Substitutions in a nanobody against a Kickxellaceae nucleotide hydrolase

A surface that mixes greasy side chains with acidic and basic ones poses a chemical problem: a binder must cover the nonpolar parts without stranding charges or backbone groups away from water. The site considered here, formed by strands and loops of oxidized purine nucleoside triphosphate hydrolase from Kickxellaceae, is such a surface. The binder is a 112-residue nanobody.

Target sequence: MAPLYTIIFPFEGDKDVSRVLLGLKKRGMGDGLWNGFGGKVEAGETIAACAHRELEEECGLQASRLEYVGVLYIASSSGIEYTIFVYTARGLTGELCESDEMRPQWFGVDELPYELTHTEAKLWWPTMLSGATFTARFVFDSDDLVEHCIEHASQSQLEQLQLKIVEDHNSRQTIS

Starting nanobody: EVQLVESGGGLVQAGGSLRLSCVASGISISGLALAWYRQPPGNERDWVATIANSGEYYADSVKGRFTVSRDNAKNTLYLQMNSLEPEDTATYYCWDYLRKIWGQGTLVTVSS

Backbone model:
Amino acid sequence: MAPLYTIIFPFEGDKDVSRVLLGLKKRGMGDGLWNGFGGKVEAGETIAACAHRELEEECGLQASRLEYVGVLYIASSSGIEYTIFVYTARGLTGELCESDEMRPQWFGVDELPYELTHTEAKLWWPTMLSGATFTARFVFDSDDLVEHCIEHASQSQLEQLQLKIVEDHNSRQTIS
Amino acid sequence: EVQLVESGGGLVQAGGSLRLSCVASGISISGLALAWYRQPPGNERDWVATIANSGEYYADSVKGRFTVSRDNAKNTLYLQMNSLEPEDTATYYCWDYLRKIWGQGTLVTVSS
């Protein structure tokens, strides 16, 4: 079963998102690109706990309002390669700081640096910024995006989907 | 055919300066997001600097010492490297984010 990840986007603006906090990745896969904060879900960790932990580790912030808003499937011809649970964060506390992984910076929502993001970001970030709850599937052939689909999902559908994905992931220890 | 060709590498003493060039052919660099990476001997490529419409960005290890720039009329990306240290020894590559194209590289050796 594919690895599970979280990604968290801190927002300013309660009614309308005015700014988004992004991190410039300083090393590893995607270095030199802007993204939300996140990482791999660890054994024994809930998805929400992972999101809180990664936000603090990568930029020093805690959020009183961490909302689960979407699921991304990153796929190839062989099937799903990763699954990413998407969170937005408000009610931010702590001191914003640069980590070894990320250099954080606020961007106005009309000034997002799409030229320095992963290819699919411009396809799904507007949906997230609109306040929608969604699922998305992105199919790559090597590094080329060849198919995508983004669909509305209710919060209830997202919760059921997360439970199913986590259960399937935890049971994948069979040897074939 | 699209090509990126780096030049300007060489041997320099610690504390010295070099300016690297990356000349593009087959495309215009105007408006592109472009980067410099380096590969120290026996190691993986590391991100060094990026230039894009949104600004210029630097790895922590080079910030304040290196400057990325471009000259659209000459279709050339530059990396000005000042206060060089032996740890800056590497093959330097330019990178086009859109087309995912590397140049051939230019070797910089910083002697103590």

All structures, and all verdicts on whether binding rises, falls or holds, are computed rather than measured. Residues are numbered sequentially along each chain, not by an antibody scheme. Each mutant is made from, and compared with, the reference, meaning the best design so far.

1. Q: The starting nanobody has no reliable modelled position on the target, so its Tyr58 (CDR2) and Tyr97 (CDR3) have no known partners. What does Tyr58Phe/Tyr97Trp do?

A: The pair is predicted to be deleterious. The mutant cannot be placed reliably either, so contacts offer no explanation.

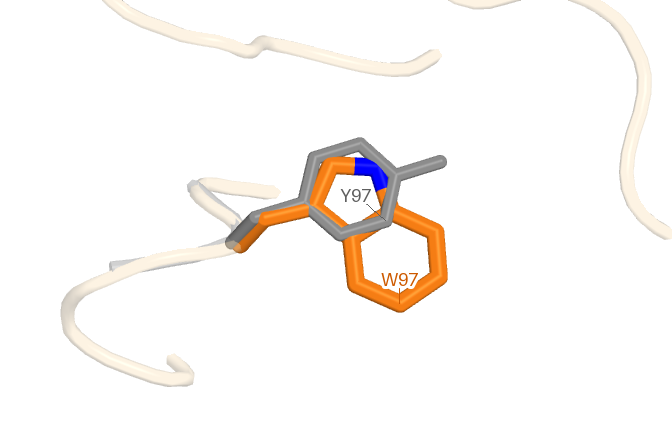
Tyr97Trp, with the old binder laid onto the new pose, the old side chain gray, the new one orange, and no target residue (blue elsewhere) near enough to draw. In every panel, a dashed line is a polar contact in that particular model; the discussion ignores those that don't recur across predictions.

2. Q: Thr50, in CDR2, likewise has no assignable contacts. What follows from removing its methyl group with Thr50Ser?

A: Predicted binding is greatly improved, and this mutant becomes the reference. A well-defined complex emerges, though Ser50 itself only grazes target Gly32. The smaller, unbranched side chain probably lets the surrounding surface settle against the target.

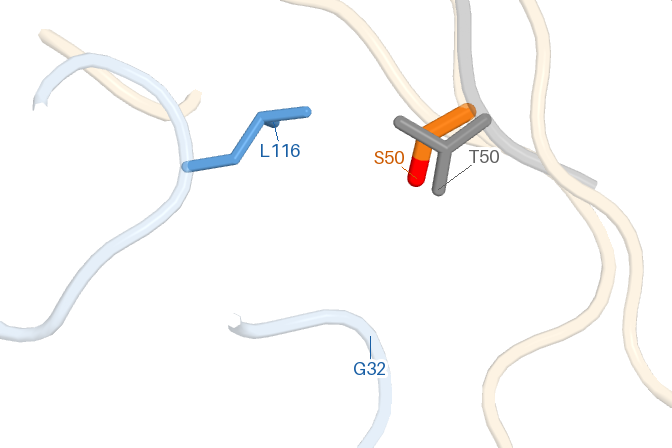
Thr50Ser, with target Gly32 and Leu116.

3. Q: Ala33, in CDR1, rests against target Glu115, and Tyr97 against target Leu33 and Leu116. How does Ala33Tyr/Tyr97Lys fare?

A: It is strongly disfavored by the calculation, and the complex loses its definition. A ring may not fit where a methyl group sat, but this mutant alone cannot separate the substitutions.

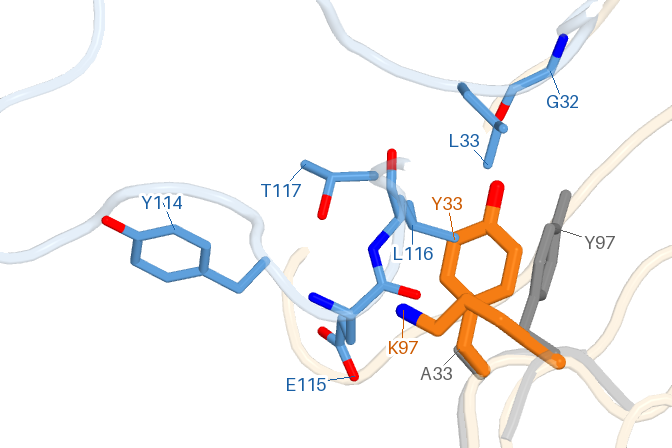
Ala33Tyr/Tyr97Lys overlaid on the reference pose, near target Leu33, Glu115 and Leu116.

4. Q: In CDR2, Tyr57 lies against target Leu24, Trp34 and Leu116, while the backbone of Tyr58 hydrogen-bonds to target Arg103. What is the effect of Tyr57Lys/Tyr58His?

A: It is predicted to weaken binding severely, leaving no dependable pose. Trading an aromatic ring for a charge on that hydrophobic patch is a plausible cause, although His58 may contribute.

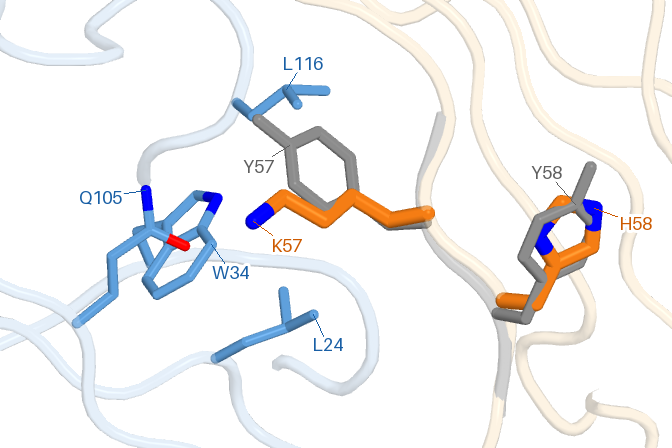
Tyr57Lys/Tyr58His overlaid on the reference pose, near target Leu24, Trp34 and Leu116.

5. Q: Tyr58 engages target Arg103 through its backbone. What happens with Tyr58Pro alone?

A: The substitution is expected to hurt. Pro58 keeps that bond, and binder Ala33 and Ser50 gain contact with target Leu116. However, framework Trp47 loses its backbone hydrogen bond to target Asp31, and framework Asp46 leaves that like charge. Proline's rigid ring may shift the binder, at a cost exceeding the gains.

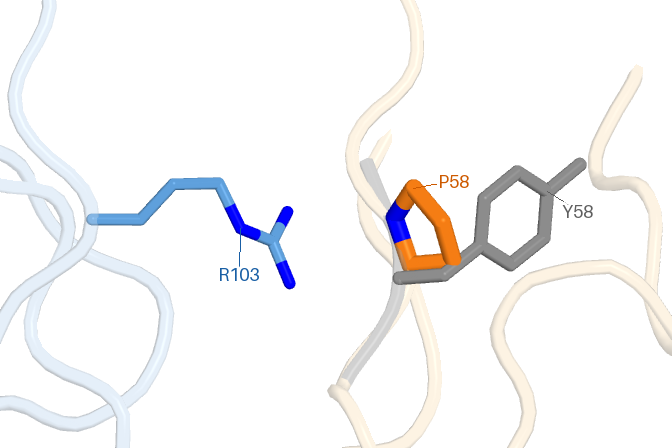
Tyr58Pro, with target Arg103.

6. Q: Ala33 packs against target Glu115, and Ala59 in CDR2 just brushes target Arg103. What comes of enlarging both with Ala33Val/Ala59Ile?

A: Predicted binding is sharply reduced, and the mutant has no settled placement. Branched side chains may crowd a close approach, though either substitution could be responsible.

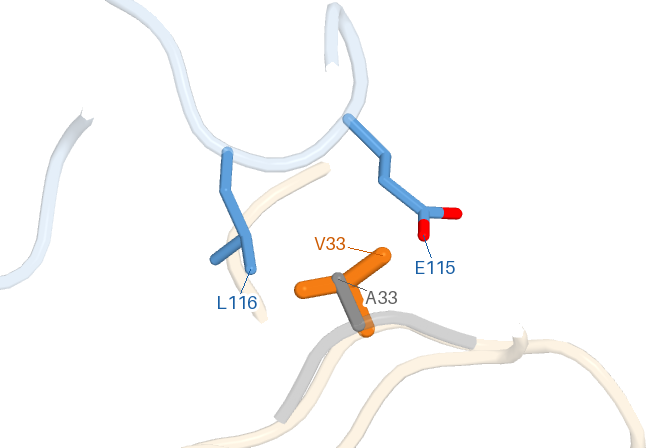
Ala33Val, with target Glu115 and Leu116.

7. Q: In CDR2, Asn53 makes a backbone hydrogen bond to target Glu115, and Ser54 lightly touches target Glu115 and Leu116. What does Asn53Lys/Ser54Tyr do?

A: The calculation disfavors it. Lys53 keeps the backbone bond but forms no salt bridge, and Tyr54 only skims Glu115. Binder Tyr97 gains a hydrogen bond to the backbone of target Gly32. The larger side chains seem to add little, but the contacts do not clearly explain the decline.

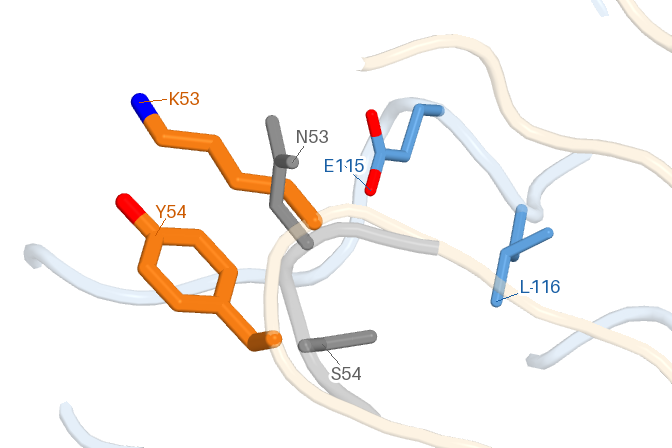
Asn53Lys/Ser54Tyr, with target Glu115 and Leu116.

8. Q: Tyr97 packs against target Leu33 and Leu116. Lys100, also in CDR3, hydrogen-bonds to target Thr119 and the backbone of target Asp143. How does Tyr97Lys/Lys100Arg compare?

A: It is predicted to be beneficial and becomes the reference. Lys97 keeps both leucine contacts, reaches target Glu115 and hydrogen-bonds to the backbone of target Thr117. Arg100 still bonds to Thr119 and now packs against Asp143, while binder Ala33 and Ser50 meet Leu116. Lysine may suit position 97 because its hydrocarbon stem covers leucine while its tip finds a polar partner, though the credit cannot be divided. Its presence here points to Ala33Tyr as the likelier problem in mutant 3.

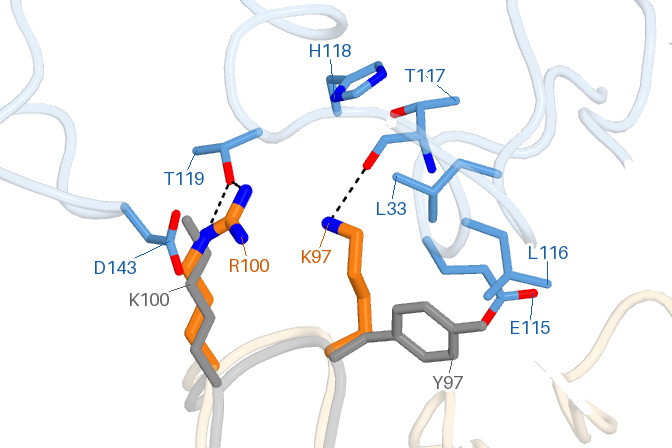
Tyr97Lys/Lys100Arg, with target Leu33, Glu115, Leu116, Thr117, Thr119 and Asp143.

9. Q: Glu56, in CDR2, has no lasting target contact, while Arg100 bonds to target Thr119 and lies against target Asp143. What about Glu56Ile/Arg100Tyr?

A: The pair is predicted to strengthen binding and is carried forward as the reference. Ile56 also lacks a steady partner, and Tyr100 packs against Asp143 without the Thr119 bond. The contacts do not account for the gain; a broad ring at 100, or one less negative charge near an acidic loop, might contribute.

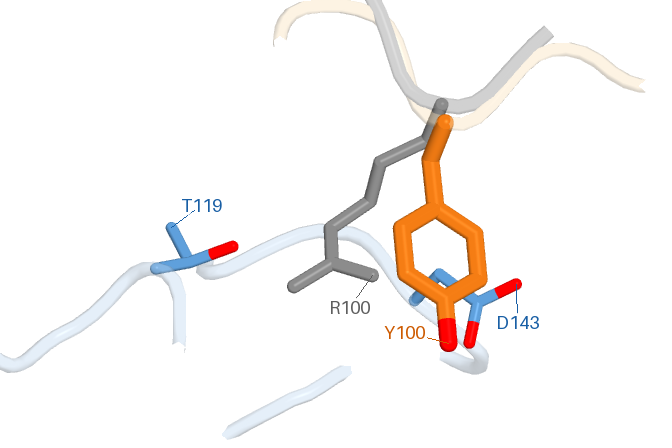
Arg100Tyr, with target Thr119 and Asp143.

10. Q: Ala33 now touches both Glu115 and Leu116 of the target. What is the result of Ala33Ile?

A: This single substitution is expected to hurt badly. Ile33 keeps Glu115 but loses Leu116, and a new hydrogen bond from binder Asn53 to Glu115 does not compensate. Extra bulk probably props the surfaces apart, which also fits the mutants carrying tyrosine or valine here.

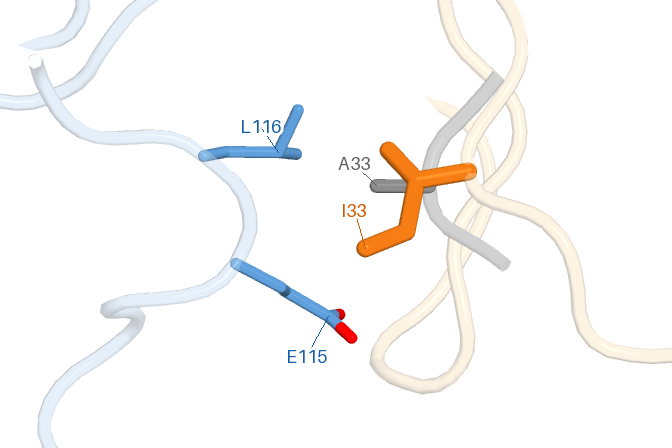
Ala33Ile, with target Glu115 and Leu116.

11. Q: Tyr100 lies against target Asp143. How does Tyr100Asp behave?

A: It is predicted to be highly deleterious, and no trustworthy pose remains. Repulsion between neighboring carboxylates is the likely reason, since lysine, arginine and tyrosine have all been accommodated here.

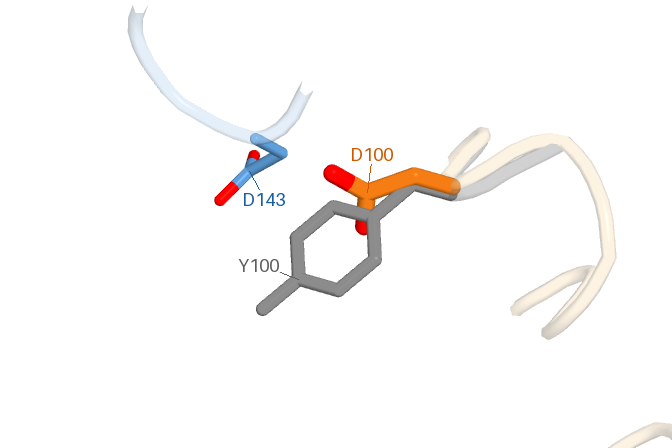
Tyr100Asp overlaid on the reference pose, near target Asp143.

12. Q: Asn53 bonds through its backbone to target Glu115, and Tyr100 contacts target Asp143. What if lysines face both acids, in Asn53Lys/Tyr100Lys?

A: Predicted binding is greatly reduced. Lys53 loses the backbone bond and hardly reaches Glu115, whereas Lys100 packs against Asp143 and hydrogen-bonds to its backbone. Neither forms a salt bridge. The lost bond may matter, but Lys53 retained it in mutant 7, so its loss depends on context.

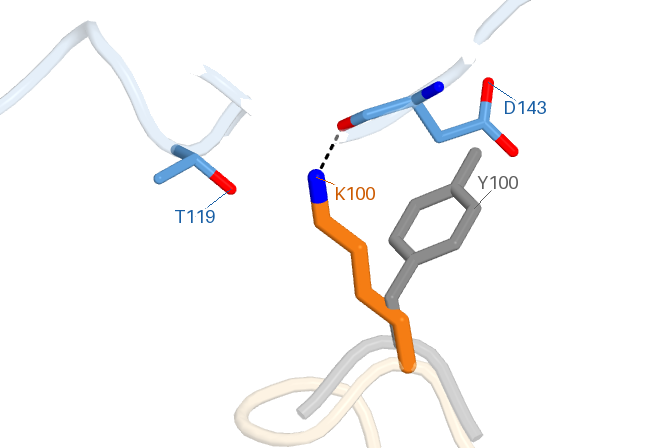
Tyr100Lys, with target Thr119 and Asp143.

13. Q: Gly31, in CDR1, sits at the edge of contact with target Glu115, the residue to which Asn53 bonds. What does Gly31Tyr/Asn53His do?

A: The calculation strongly disfavors it and finds no consistent placement. Two new rings may crowd Glu115, or losing glycine may reshape CDR1; the effects are not separable.

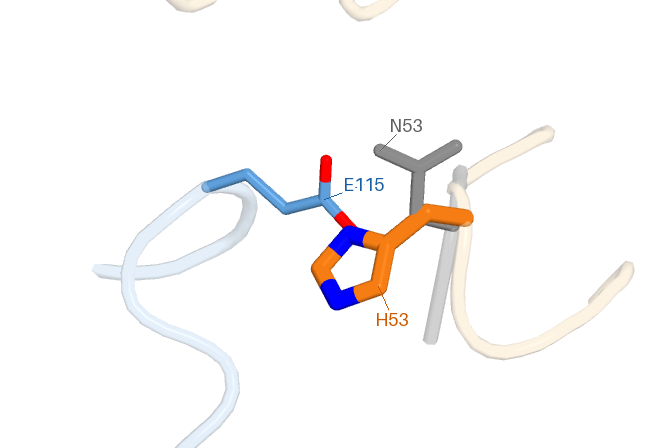
Asn53His overlaid on the reference pose, near target Glu115.

14. Q: Ser50 packs against target Leu116, and Ala52, also in CDR2, against target Glu115 and Leu116. What follows from Ser50His/Ala52Gly?

A: The pair is predicted to weaken binding drastically, and the pose becomes uncertain. Histidine is probably too large where even threonine is disfavored, while glycine removes a packing methyl group and may loosen the loop.

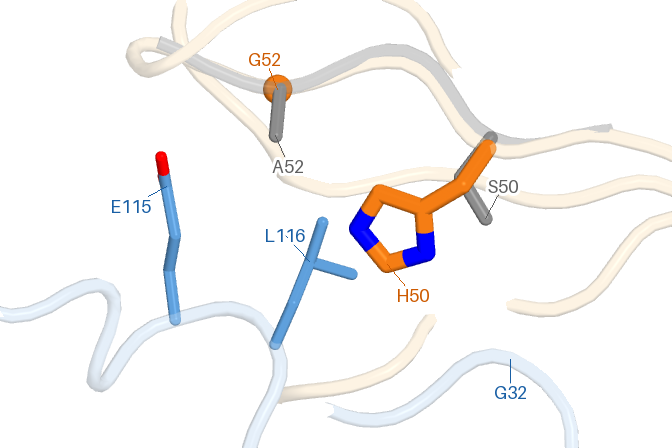
Ser50His/Ala52Gly overlaid on the reference pose, near target Gly32, Glu115 and Leu116.

15. Q: Lys97 touches target Leu33 and bonds to the backbone of target Thr117, and Tyr100 rests on target Asp143. How does Lys97Tyr/Tyr100Lys, which restores the starting residues, fare?

A: It is expected to hurt. Tyr97 packs against target Leu33 and Leu116 and bonds to the backbone of target Gly32 instead of Thr117. Lys100 bonds to target Thr119 and the Asp143 backbone. Binder Ala33 and Ser50 both lose Leu116, reversing their gain in mutant 8, which suggests that these CDR3 residues influence how snugly the other loops sit.

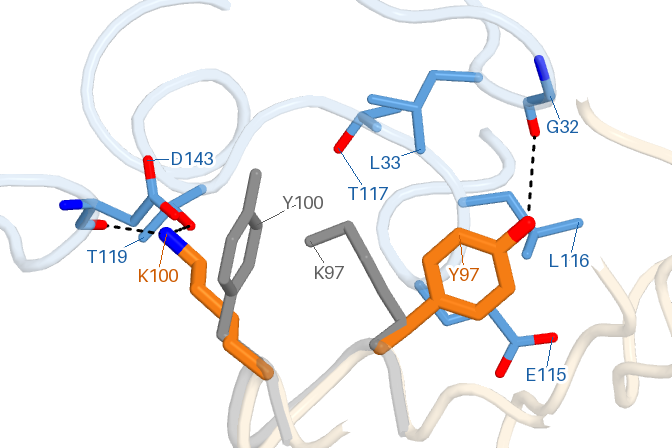
Lys97Tyr/Tyr100Lys, with target Gly32, Leu33, Leu116, Thr117, Thr119 and Asp143.

16. Q: Ala52 lies against target Glu115 and Leu116, and Asn53 makes its backbone bond to Glu115. What is the effect of Ala52Ile/Asn53Arg?

A: Predicted binding falls steeply, with no reliable complex. Both side chains grow where CDR2 runs close to the target, so crowding is plausible, though neither is tested alone.

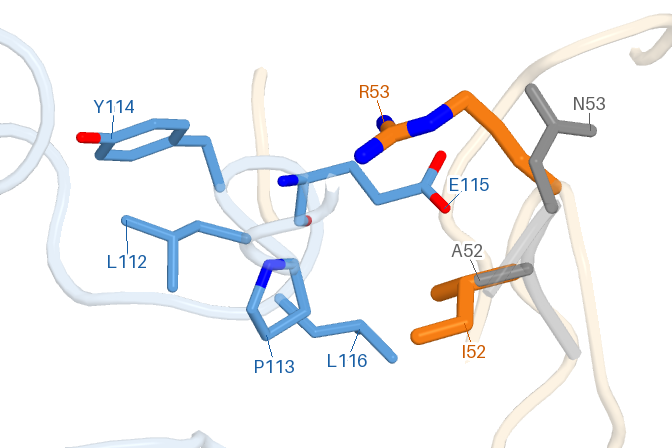
Ala52Ile/Asn53Arg overlaid on the reference pose, near target Pro113, Glu115 and Leu116.

17. Q: Ala52 presents a methyl group to target Glu115 and Leu116. What does Ala52Pro do by itself?

A: It is predicted to be severely deleterious, and the binder can no longer be placed with confidence. Proline adds bulk, removes the backbone NH and restricts the chain, any of which could disturb the adjacent bond from Asn53 to Glu115.

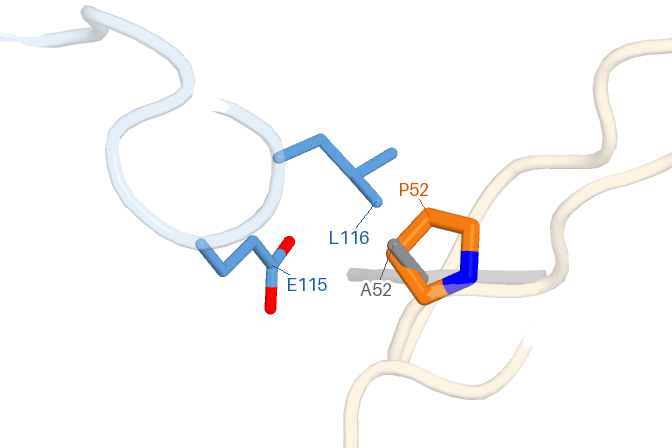
Ala52Pro overlaid on the reference pose, near target Glu115 and Leu116.

18. Q: Ser50 contacts target Leu116, and Tyr100 contacts target Asp143. How does Ser50Arg/Tyr100Leu compare?

A: It is strongly disfavored by the calculation and yields no clear pose. A long, charged arginine probably fits poorly in the tight space beside Leu116, but leucine at 100 may share the blame.

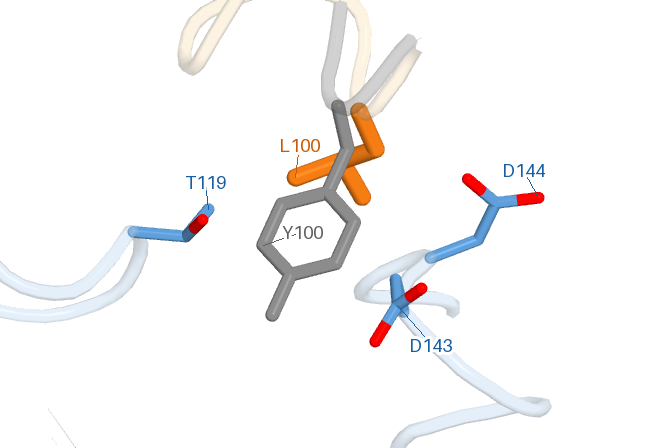
Tyr100Leu overlaid on the reference pose, near target Thr119, Asp143 and Asp144.

The best design overall is mutant 9, which carries Thr50Ser/Glu56Ile/Tyr97Lys/Lys100Tyr relative to the start. Its predicted binding is far better, and its interface is modelled with confidence.

Final nanobody: EVQLVESGGGLVQAGGSLRLSCVASGISISGLALAWYRQPPGNERDWVASIANSGIYYADSVKGRFTVSRDNAKNTLYLQMNSLEPEDTATYYCWDKLRYIWGQGTLVTVSS

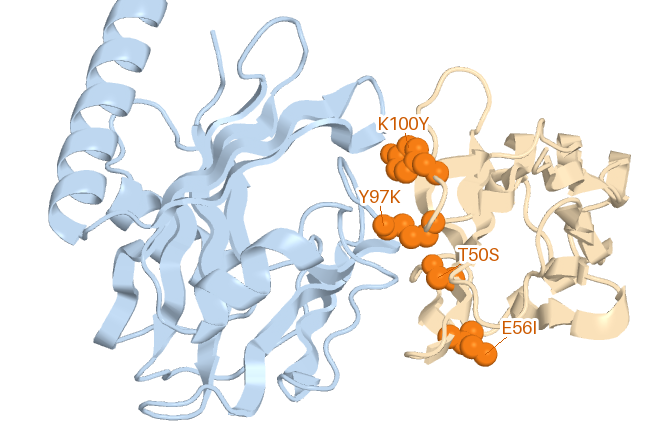
The whole final complex, with the target pale blue, the binder pale orange and the side chains that differ from the start as orange spheres.

The predictions favor a close fit around target Glu115 and Leu116, made by small binder residues: Ala33, Ser50 and Ala52. Beside them, Asn53 and Ser54 make backbone hydrogen bonds to Glu115, and aromatic Tyr57 covers target Leu24, Trp34 and Leu116. In CDR3, Trp95 and Lys97 pack against target Leu33, with the lysine also bonding to the backbone of target Thr117, and Tyr100 lies against target Asp143. Lys97 and Tyr100, like the noncontacting Ile56, are favored only as parts of paired substitutions.

The Tyr58 backbone bonds to target Arg103, and the framework adds contacts that no mutant tests directly. Tyr37 and Trp47 hydrogen-bond to target Asp31, and Asp60 forms salt bridges with target Lys26 and Arg103. Some like charges remain close in the model: binder Asp46, Asp60 and Lys63 lie near target Asp31, Glu98 and Arg103, respectively.

The predictions most clearly argue against bulk at binder positions 33 and 50, proline at 52 or 58, and aspartate at 100. On the weaker evidence of paired substitutions, they also favor keeping the ring at 57 and avoiding larger or basic residues at 53, despite the acid nearby.